Sequence changes in a minibinder against a RimJ/RimL family N-acetyltransferase

The binder covers a broad surface of helices, strands and loops on a RimJ/RimL family protein N-acetyltransferase from Acidaminobacter, where hydrophobic patches lie among charged residues.

Target sequence: MQRILETERLLLREFIEEDAEELFVLENDPEVTRHAISTSGLELSFSDCEKAVKRQRQYYKKHPGLGIWVVVLKENGEFVGWAGLKHVDHSKEIEMSMRFQKTYWNQGFAAEVGAALIRYGFEVLDLKRIVAASRPEHGASKRFLEKIGMHLTDPRLFYEADVHSYVIERPSEQ

Starting binder, 79 residues: MYSEETLKKMAREVKYIYDNSGGFFSFRGQVLLSEVLDEMKSSPELVEYLKEEFGIEDDEELYKELFRAFRISSSSRSR

In silico complex, binder last:
Amino acid sequence: MQRILETERLLLREFIEEDAEELFVLENDPEVTRHAISTSGLELSFSDCEKAVKRQRQYYKKHPGLGIWVVVLKENGEFVGWAGLKHVDHSKEIEMSMRFQKTYWNQGFAAEVGAALIRYGFEVLDLKRIVAASRPEHGASKRFLEKIGMHLTDPRLFYEADVHSYVIERPSEQ
Amino acid sequence: MYSEETLKKMAREVKYIYDNSGGFFSFRGQVLLSEVLDEMKSSPELVEYLKEEFGIEDDEELYKELFRAFRISSSSRSR
Repeated sequence: MQRILETERLLLREFIEEDAEELFVLENDPEVTRHAISTSGLELSFSDCEKAVKRQRQYYKKHPGLGIWVVVLKENGEFVGWAGLKHVDHSKEIEMSMRFQKTYWNQGFAAEVGAALIRYGFEVLDLKRIVAASRPEHGASKRFLEKIGMHLTDPRLFYEADVHSYVIERPSEQ
Repeated sequence: MYSEETLKKMAREVKYIYDNSGGFFSFRGQVLLSEVLDEMKSSPELVEYLKEEFGIEDDEELYKELFRAFRISSSSRSR
């Protein structure tokens, strides 16, 4: 089990096979998945979660320092959700992504993790920029992303999908 | 309505993201997959291009495989 980074209240670590149960619970909470793209009749099975964990563990080997990680409370080890930095399509862009259990919403955890991921990406991985995306109708994501220093870029048409893209660039040697 | 060229590009992009996502699609990948799943309902050509890319002969198995690839979505959740 590899620890990736810590924040004030949280630890990010690699997925292990036993995390499939918590992932299954998270991904089948209707409140958490309400705005997920594939909501109607398209639920993840436990086997899908097991496969996702297995594939993510292979991703860590292929892309050292990148991936989606488990987020736990430092104080008691409770599963908060997942977060990380991973590749986007054919480009060299790295996307920040996260999802937390509802009980951990509105406690500043998203901003805490997001700021830490940005610092990690710039200082440990030597990334030059980090991106994120959200659907236009989800204002909470806009507020969160702007709070951690990301800003909206030019709209991008991708197979006619409407997606708001956000970016933060590493400050130059200043 | 997408051109043949665009449909082929969509199929290739889904396969690329499938192979490189590590079981967790980026938000852009999720948007693409959603567009692809929707377009499959009305485009036999896209279904055939996807079957070719994935090496899957059966329509129902292709559809199930794309849903399996849609494991964990990036969510727009409150902090």

All structures and effects on binding described here are computed rather than measured. Each mutant derives from the current lead, the best design so far. Residues belong to the binder unless marked as the target's.

1. Benchmarked against the starting design, Val31→Pro ranks far lower for predicted binding. Val31, in helix 2, rests against target Ala161 and Val163, whereas the mutant cannot be placed reliably. Proline lacks a backbone amide hydrogen and probably distorts the helix.

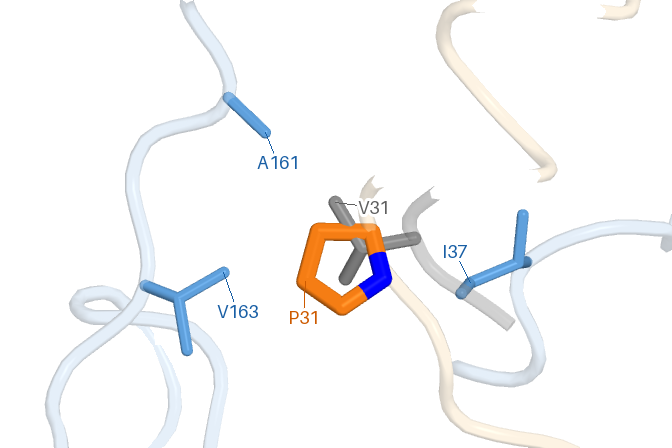
Val31→Pro is overlaid on the earlier pose, with the old side chain gray, the new one orange, and target Ile37, Ala161 and Val163 blue. In every panel, a dashed line is a polar contact in that particular model; a bond that most other predictions lack is treated as absent in the text.

2. For Thr6→Tyr + Phe24→Asn + Phe67→Met, the predicted effect on binding is a large decrease, and no dependable pose emerges. In the lead, loop residue Phe24 nestles among target Phe15, Leu23, Ala52, Gln56, Ile68 and Trp82, Phe67 touches target Leu42, and Thr6 has no steady partner. Polar asparagine at that mostly hydrophobic pocket is the likeliest cause, although it is not isolated.

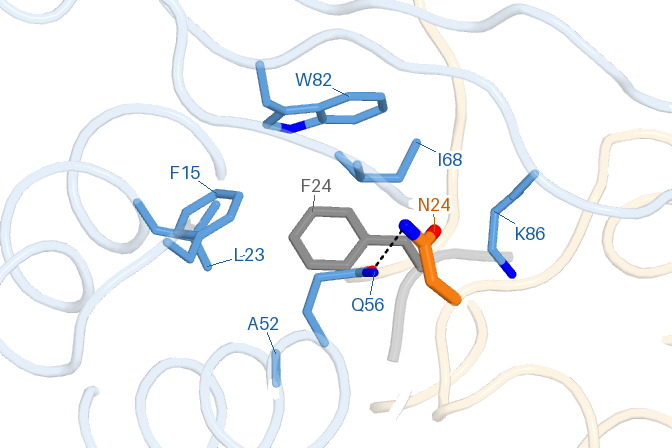
Phe24→Asn is shown with target Phe15, Leu23, Ile68 and Trp82.

3. Of the current lead and the Phe24→Ala mutant, the better predicted binder is the lead. The mutant's placement is uncertain. Alanine is nonpolar but small, so the pocket appears to need bulk.

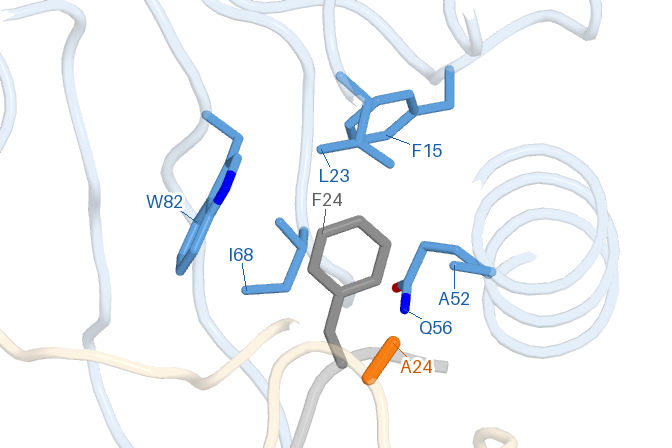
Phe24→Ala is shown with target Phe15, Leu23, Ile68 and Trp82.

4. With Arg68→Asn in place, the target is predicted to be engaged about as well as by the current lead, which is retained. Both helix 4 side chains touch target Asp48, and asparagine adds a hydrogen bond to it without evident benefit.

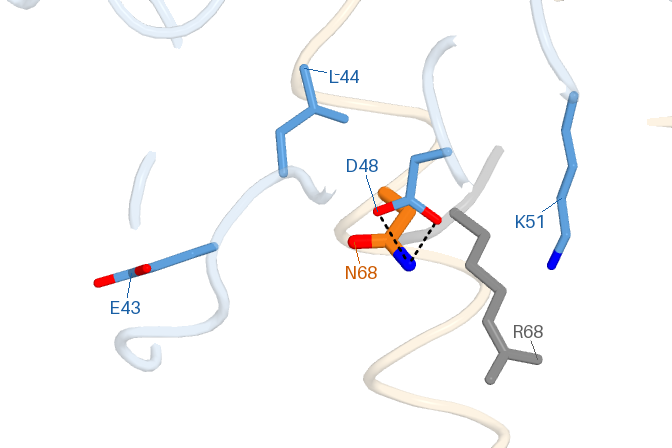
Arg68→Asn is shown with target Leu44 and Asp48.

5. Against the current lead, Tyr2→His + Ser26→Tyr + Ser78→Gly ranks far lower for predicted binding. Tyr2 lies against target Tyr159 and hydrogen-bonds to its backbone, while both loop serines only graze the target. Losing the Tyr2 contacts or crowding position 26 could be responsible, but the mutant offers no reliable pose to check.

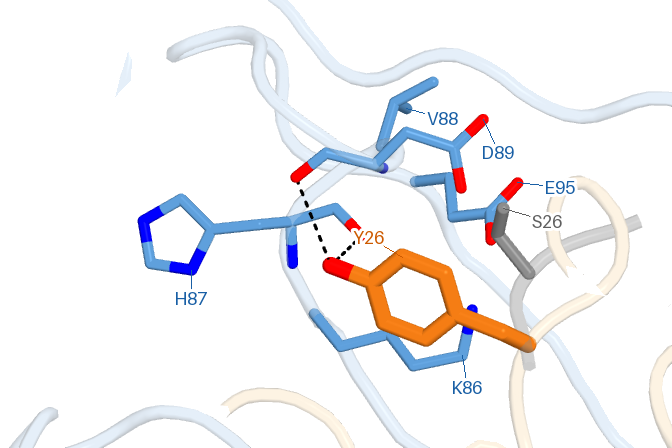
Ser26→Tyr is shown with target Lys86, Val88 and Glu95.

6. For Phe27→Met, predicted binding increases, and the mutant becomes the current lead. This helix 2 position keeps its backbone hydrogen bond to target Glu95 and its packing against target Ala133, Ser134, Arg135 and Val163, and adds target Tyr159. Elsewhere, Arg68 gains a salt bridge with target Asp48, and Arg77 a backbone hydrogen bond with target Met98. Flexible methionine may fit this surface better than a rigid ring.

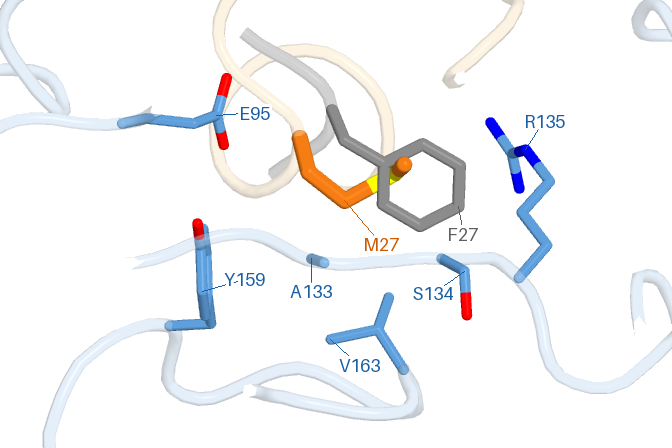
Phe27→Met is shown with target Ala133, Arg135, Tyr159 and Val163.

7. Between the current lead and Gly23→Gln, the lead is by far the better predicted binder. Gly23 only brushes target Ala52 and Arg55, and the mutant has no well-defined placement. Glycine's small size or backbone freedom may let the loop seat neighbouring Phe24.

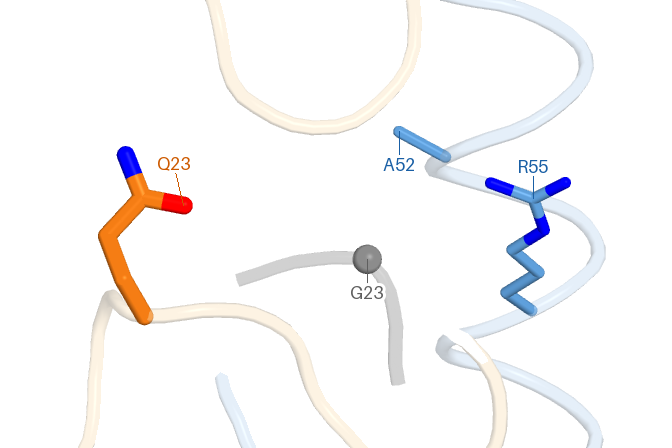
Gly23→Gln is overlaid on the earlier pose beside target Ala52 and Arg55.

8. With Ser73→Gln, modelled engagement is about the same, and the lead stays. A marginal loop contact with target Arg99 becomes a backbone hydrogen bond. Met27 loses its contacts with target Glu95 and Tyr159, so these are either offset or of little importance.

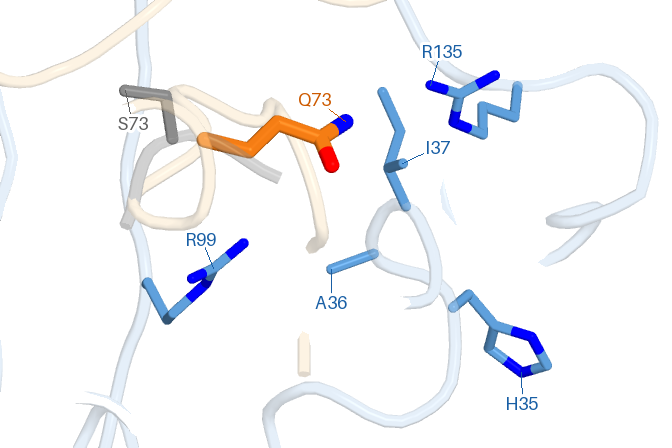
Ser73→Gln is shown with target Ile37 and Arg99.

9. Compared with the current lead, Tyr16→Thr + Ile72→Gln + Arg79→Tyr ranks lower for predicted binding. Position 16 still touches target His90. Position 72 keeps target Leu44 but loses target Asp48 and Ala52, and position 79 trades target Trp105 for Phe144. The backbone bond from Arg77 to target Met98 also disappears. Reduced hydrophobic packing at position 72 is one possible contributor.

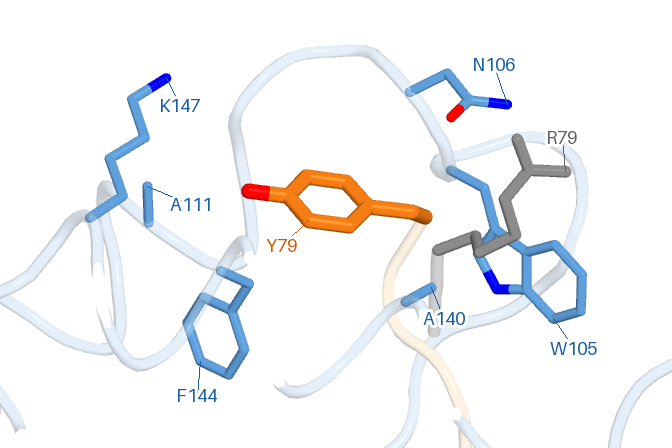
Arg79→Tyr is shown with target Trp105, Ala140 and Phe144.

10. For Tyr16→Leu + Gln30→Met + Arg77→Ala, the computed effect is an increase in binding, and all three changes are carried forward. Leu16 retains contact with target His90. Gln30 only skims target Arg135, whereas Met30 lies against target Ile37, a plausible hydrophobic gain. Ala77 gives up the backbone bond to target Met98, while Ser21 gains one to target Lys86. No single change can be credited.

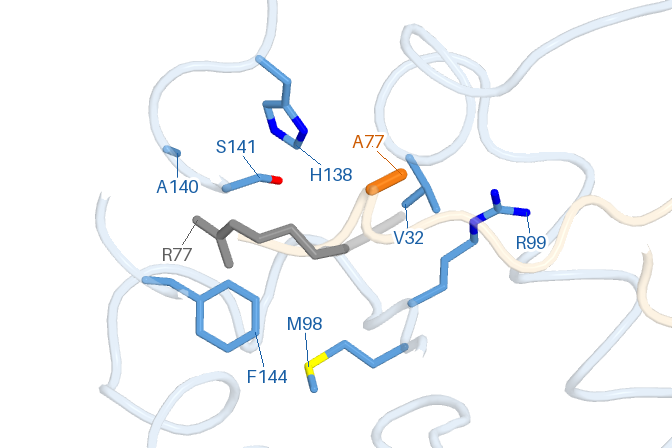
Arg77→Ala is shown with target Met98 and His138.

11. Of the current lead and Arg71→Lys + Arg79→Gln, neither is clearly the better predicted binder, so the lead stands. Lys71 keeps target Leu44 but lacks arginine's salt bridge to target Asp48 and hydrogen bond to target Leu42. Gln79 keeps target Trp105 and removes a positive charge near target Arg34. That relief, or a new salt bridge from Glu65 to target Arg55, may compensate.

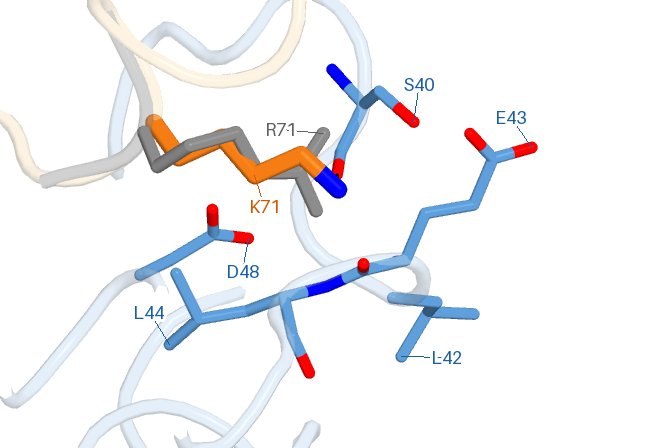
Arg71→Lys is shown with target Leu42, Leu44 and Asp48.

12. With Asn20→Asp + Ile72→Leu + Ser78→Ala in place, predicted engagement is far worse than with the current lead. Asp20 converts a hydrogen bond with target Lys62 into a salt bridge, but both it and Glu13 lose target His90. Leu72 exchanges target Leu23 for Leu44, and Ala78 loses packing against target Arg99 and Phe100. The cost may be spread over several sites.

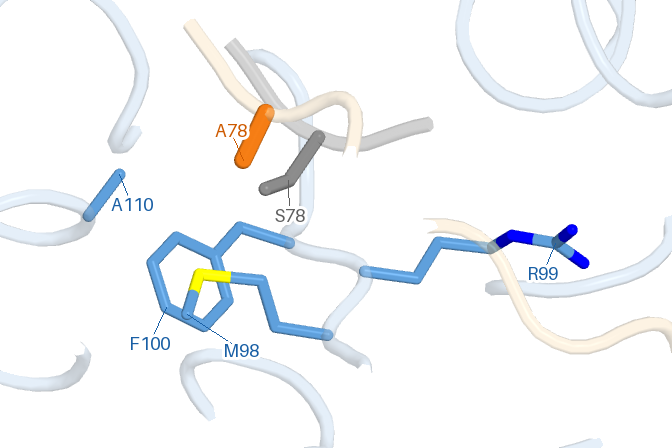
Ser78→Ala is shown with target Met98, Arg99 and Phe100.

13. Benchmarked against the current lead, Met27→Phe + Phe67→Ile + Arg71→Ile ranks lower for predicted binding. Ile67 loses target Ser40, and Ile71 cannot reproduce arginine's polar bonds to target Leu42 and Asp48. Position 27 keeps the same partners, although mutant 6 suggests that restoring phenylalanine contributes to the decline.

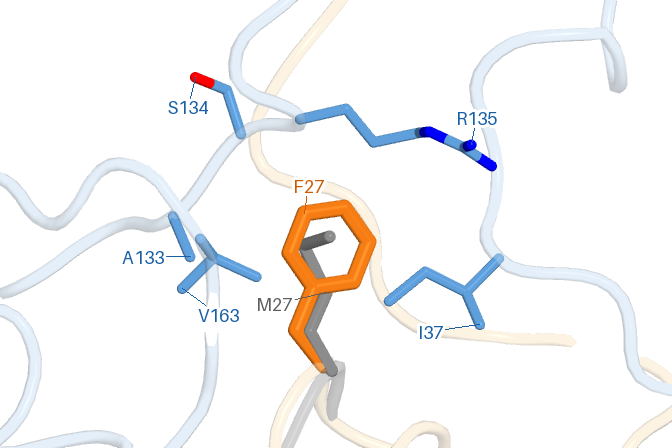
Met27→Phe is shown with target Ile37, Arg135 and Val163.

14. For Ile17→Val + Asn20→Asp, both in helix 1, predicted binding decreases. Val17 still touches target Asp89 and Asp20 again pairs with target Lys62, while Arg71 loses its salt bridge. The local contacts do not explain the result, but both Asp20 mutants fall behind, hinting that a negative charge is unhelpful here.

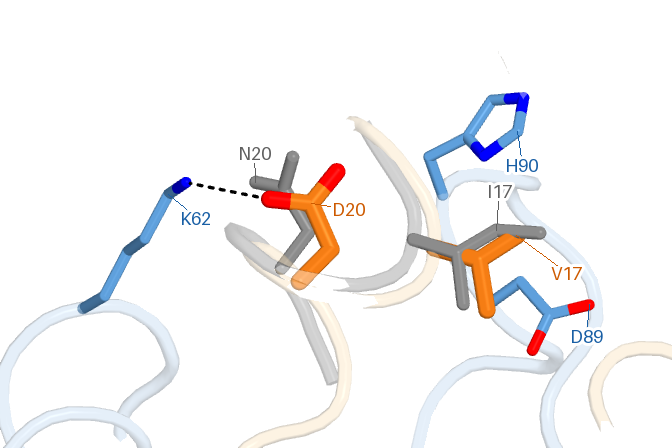
Ile17→Val + Asn20→Asp is shown with target Lys62, Asp89 and His90.

15. Between the current lead and Asn20→Met + Arg28→Lys + Ser73→Gly, the lead is expected to bind better. Met20 loses the hydrogen bond to target Lys62, while Gly73 preserves the backbone bond to target Arg99. In helix 2, Lys28 lacks arginine's salt bridges to target Asp89 and Glu160. Arginine's broad guanidinium group may span two carboxylates better than a single amine can.

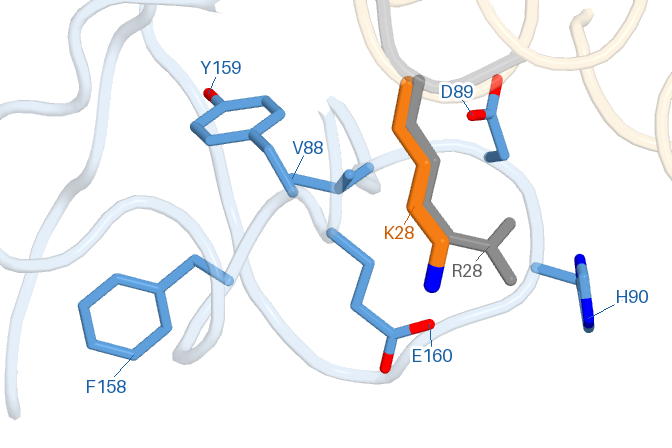
Arg28→Lys is shown with target Asp89, Tyr159 and Glu160.

16. With Ser76→Phe + Ser78→Ala, the target is predicted to be engaged better than by the current lead, and both changes are kept. Position 76, in the C-terminal loop, exchanges hydrogen bonds to target Ala133 for packing against target Met96, Ser97, Met98, Phe144 and Leu145. Ala78 touches target Met98, and Ala77 gains a backbone bond to it. Burying the ring plausibly drives the gain, though the two changes are not separated.

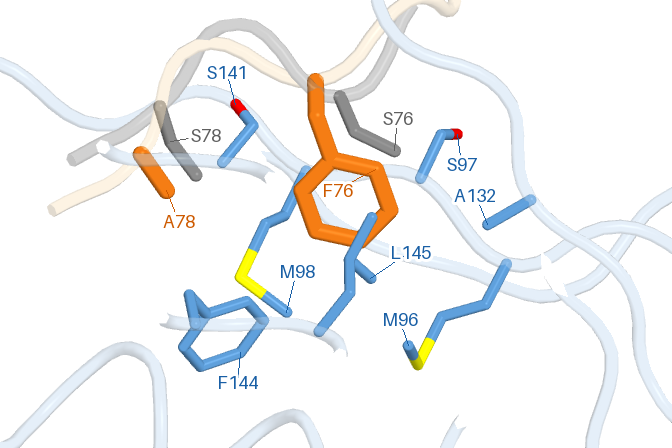
Ser76→Phe + Ser78→Ala is shown with target Met96, Met98, Phe144 and Leu145.

The best design overall is mutant 16, which carries Tyr16→Leu + Phe27→Met + Gln30→Met + Ser76→Phe + Arg77→Ala + Ser78→Ala. It ranks far above the start for predicted binding, and its interface is modelled with confidence.

Final sequence: MYSEETLKKMAREVKLIYDNSGGFFSMRGMVLLSEVLDEMKSSPELVEYLKEEFGIEDDEELYKELFRAFRISSSFAAR

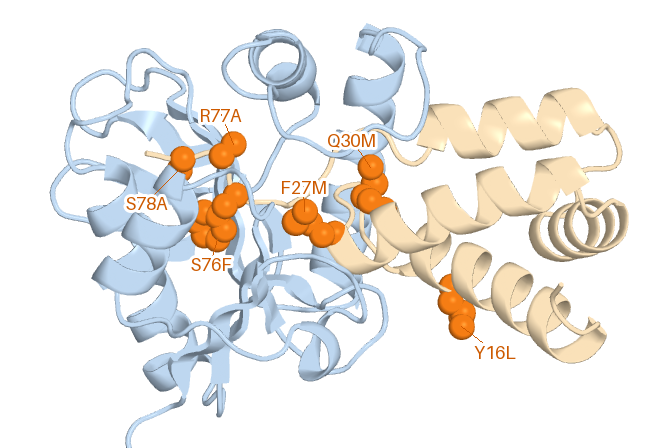
The final complex shows the target in pale blue, the binder in pale orange, and side chains that differ from the start as orange spheres.

The predictions favor a binder that fills several hydrophobic sites. Single changes support a large nonpolar residue, phenylalanine, at position 24 near target Trp82, glycine at 23, and methionine at 27 against target Ala133 and Val163. Combined changes suggest phenylalanine at 76 near target Met98 and Phe144, methionine at 30 on target Ile37, arginine at 28 between target Asp89 and Glu160, and asparagine at 20 beside target His90. Positions 68, 71, 73 and 79 tolerate some polar replacements. The predictions disfavor proline at 31, glutamine at 23, a small or polar residue at 24 and, less certainly, aspartate at 20. An added hydrogen bond or salt bridge does not by itself signal better predicted binding.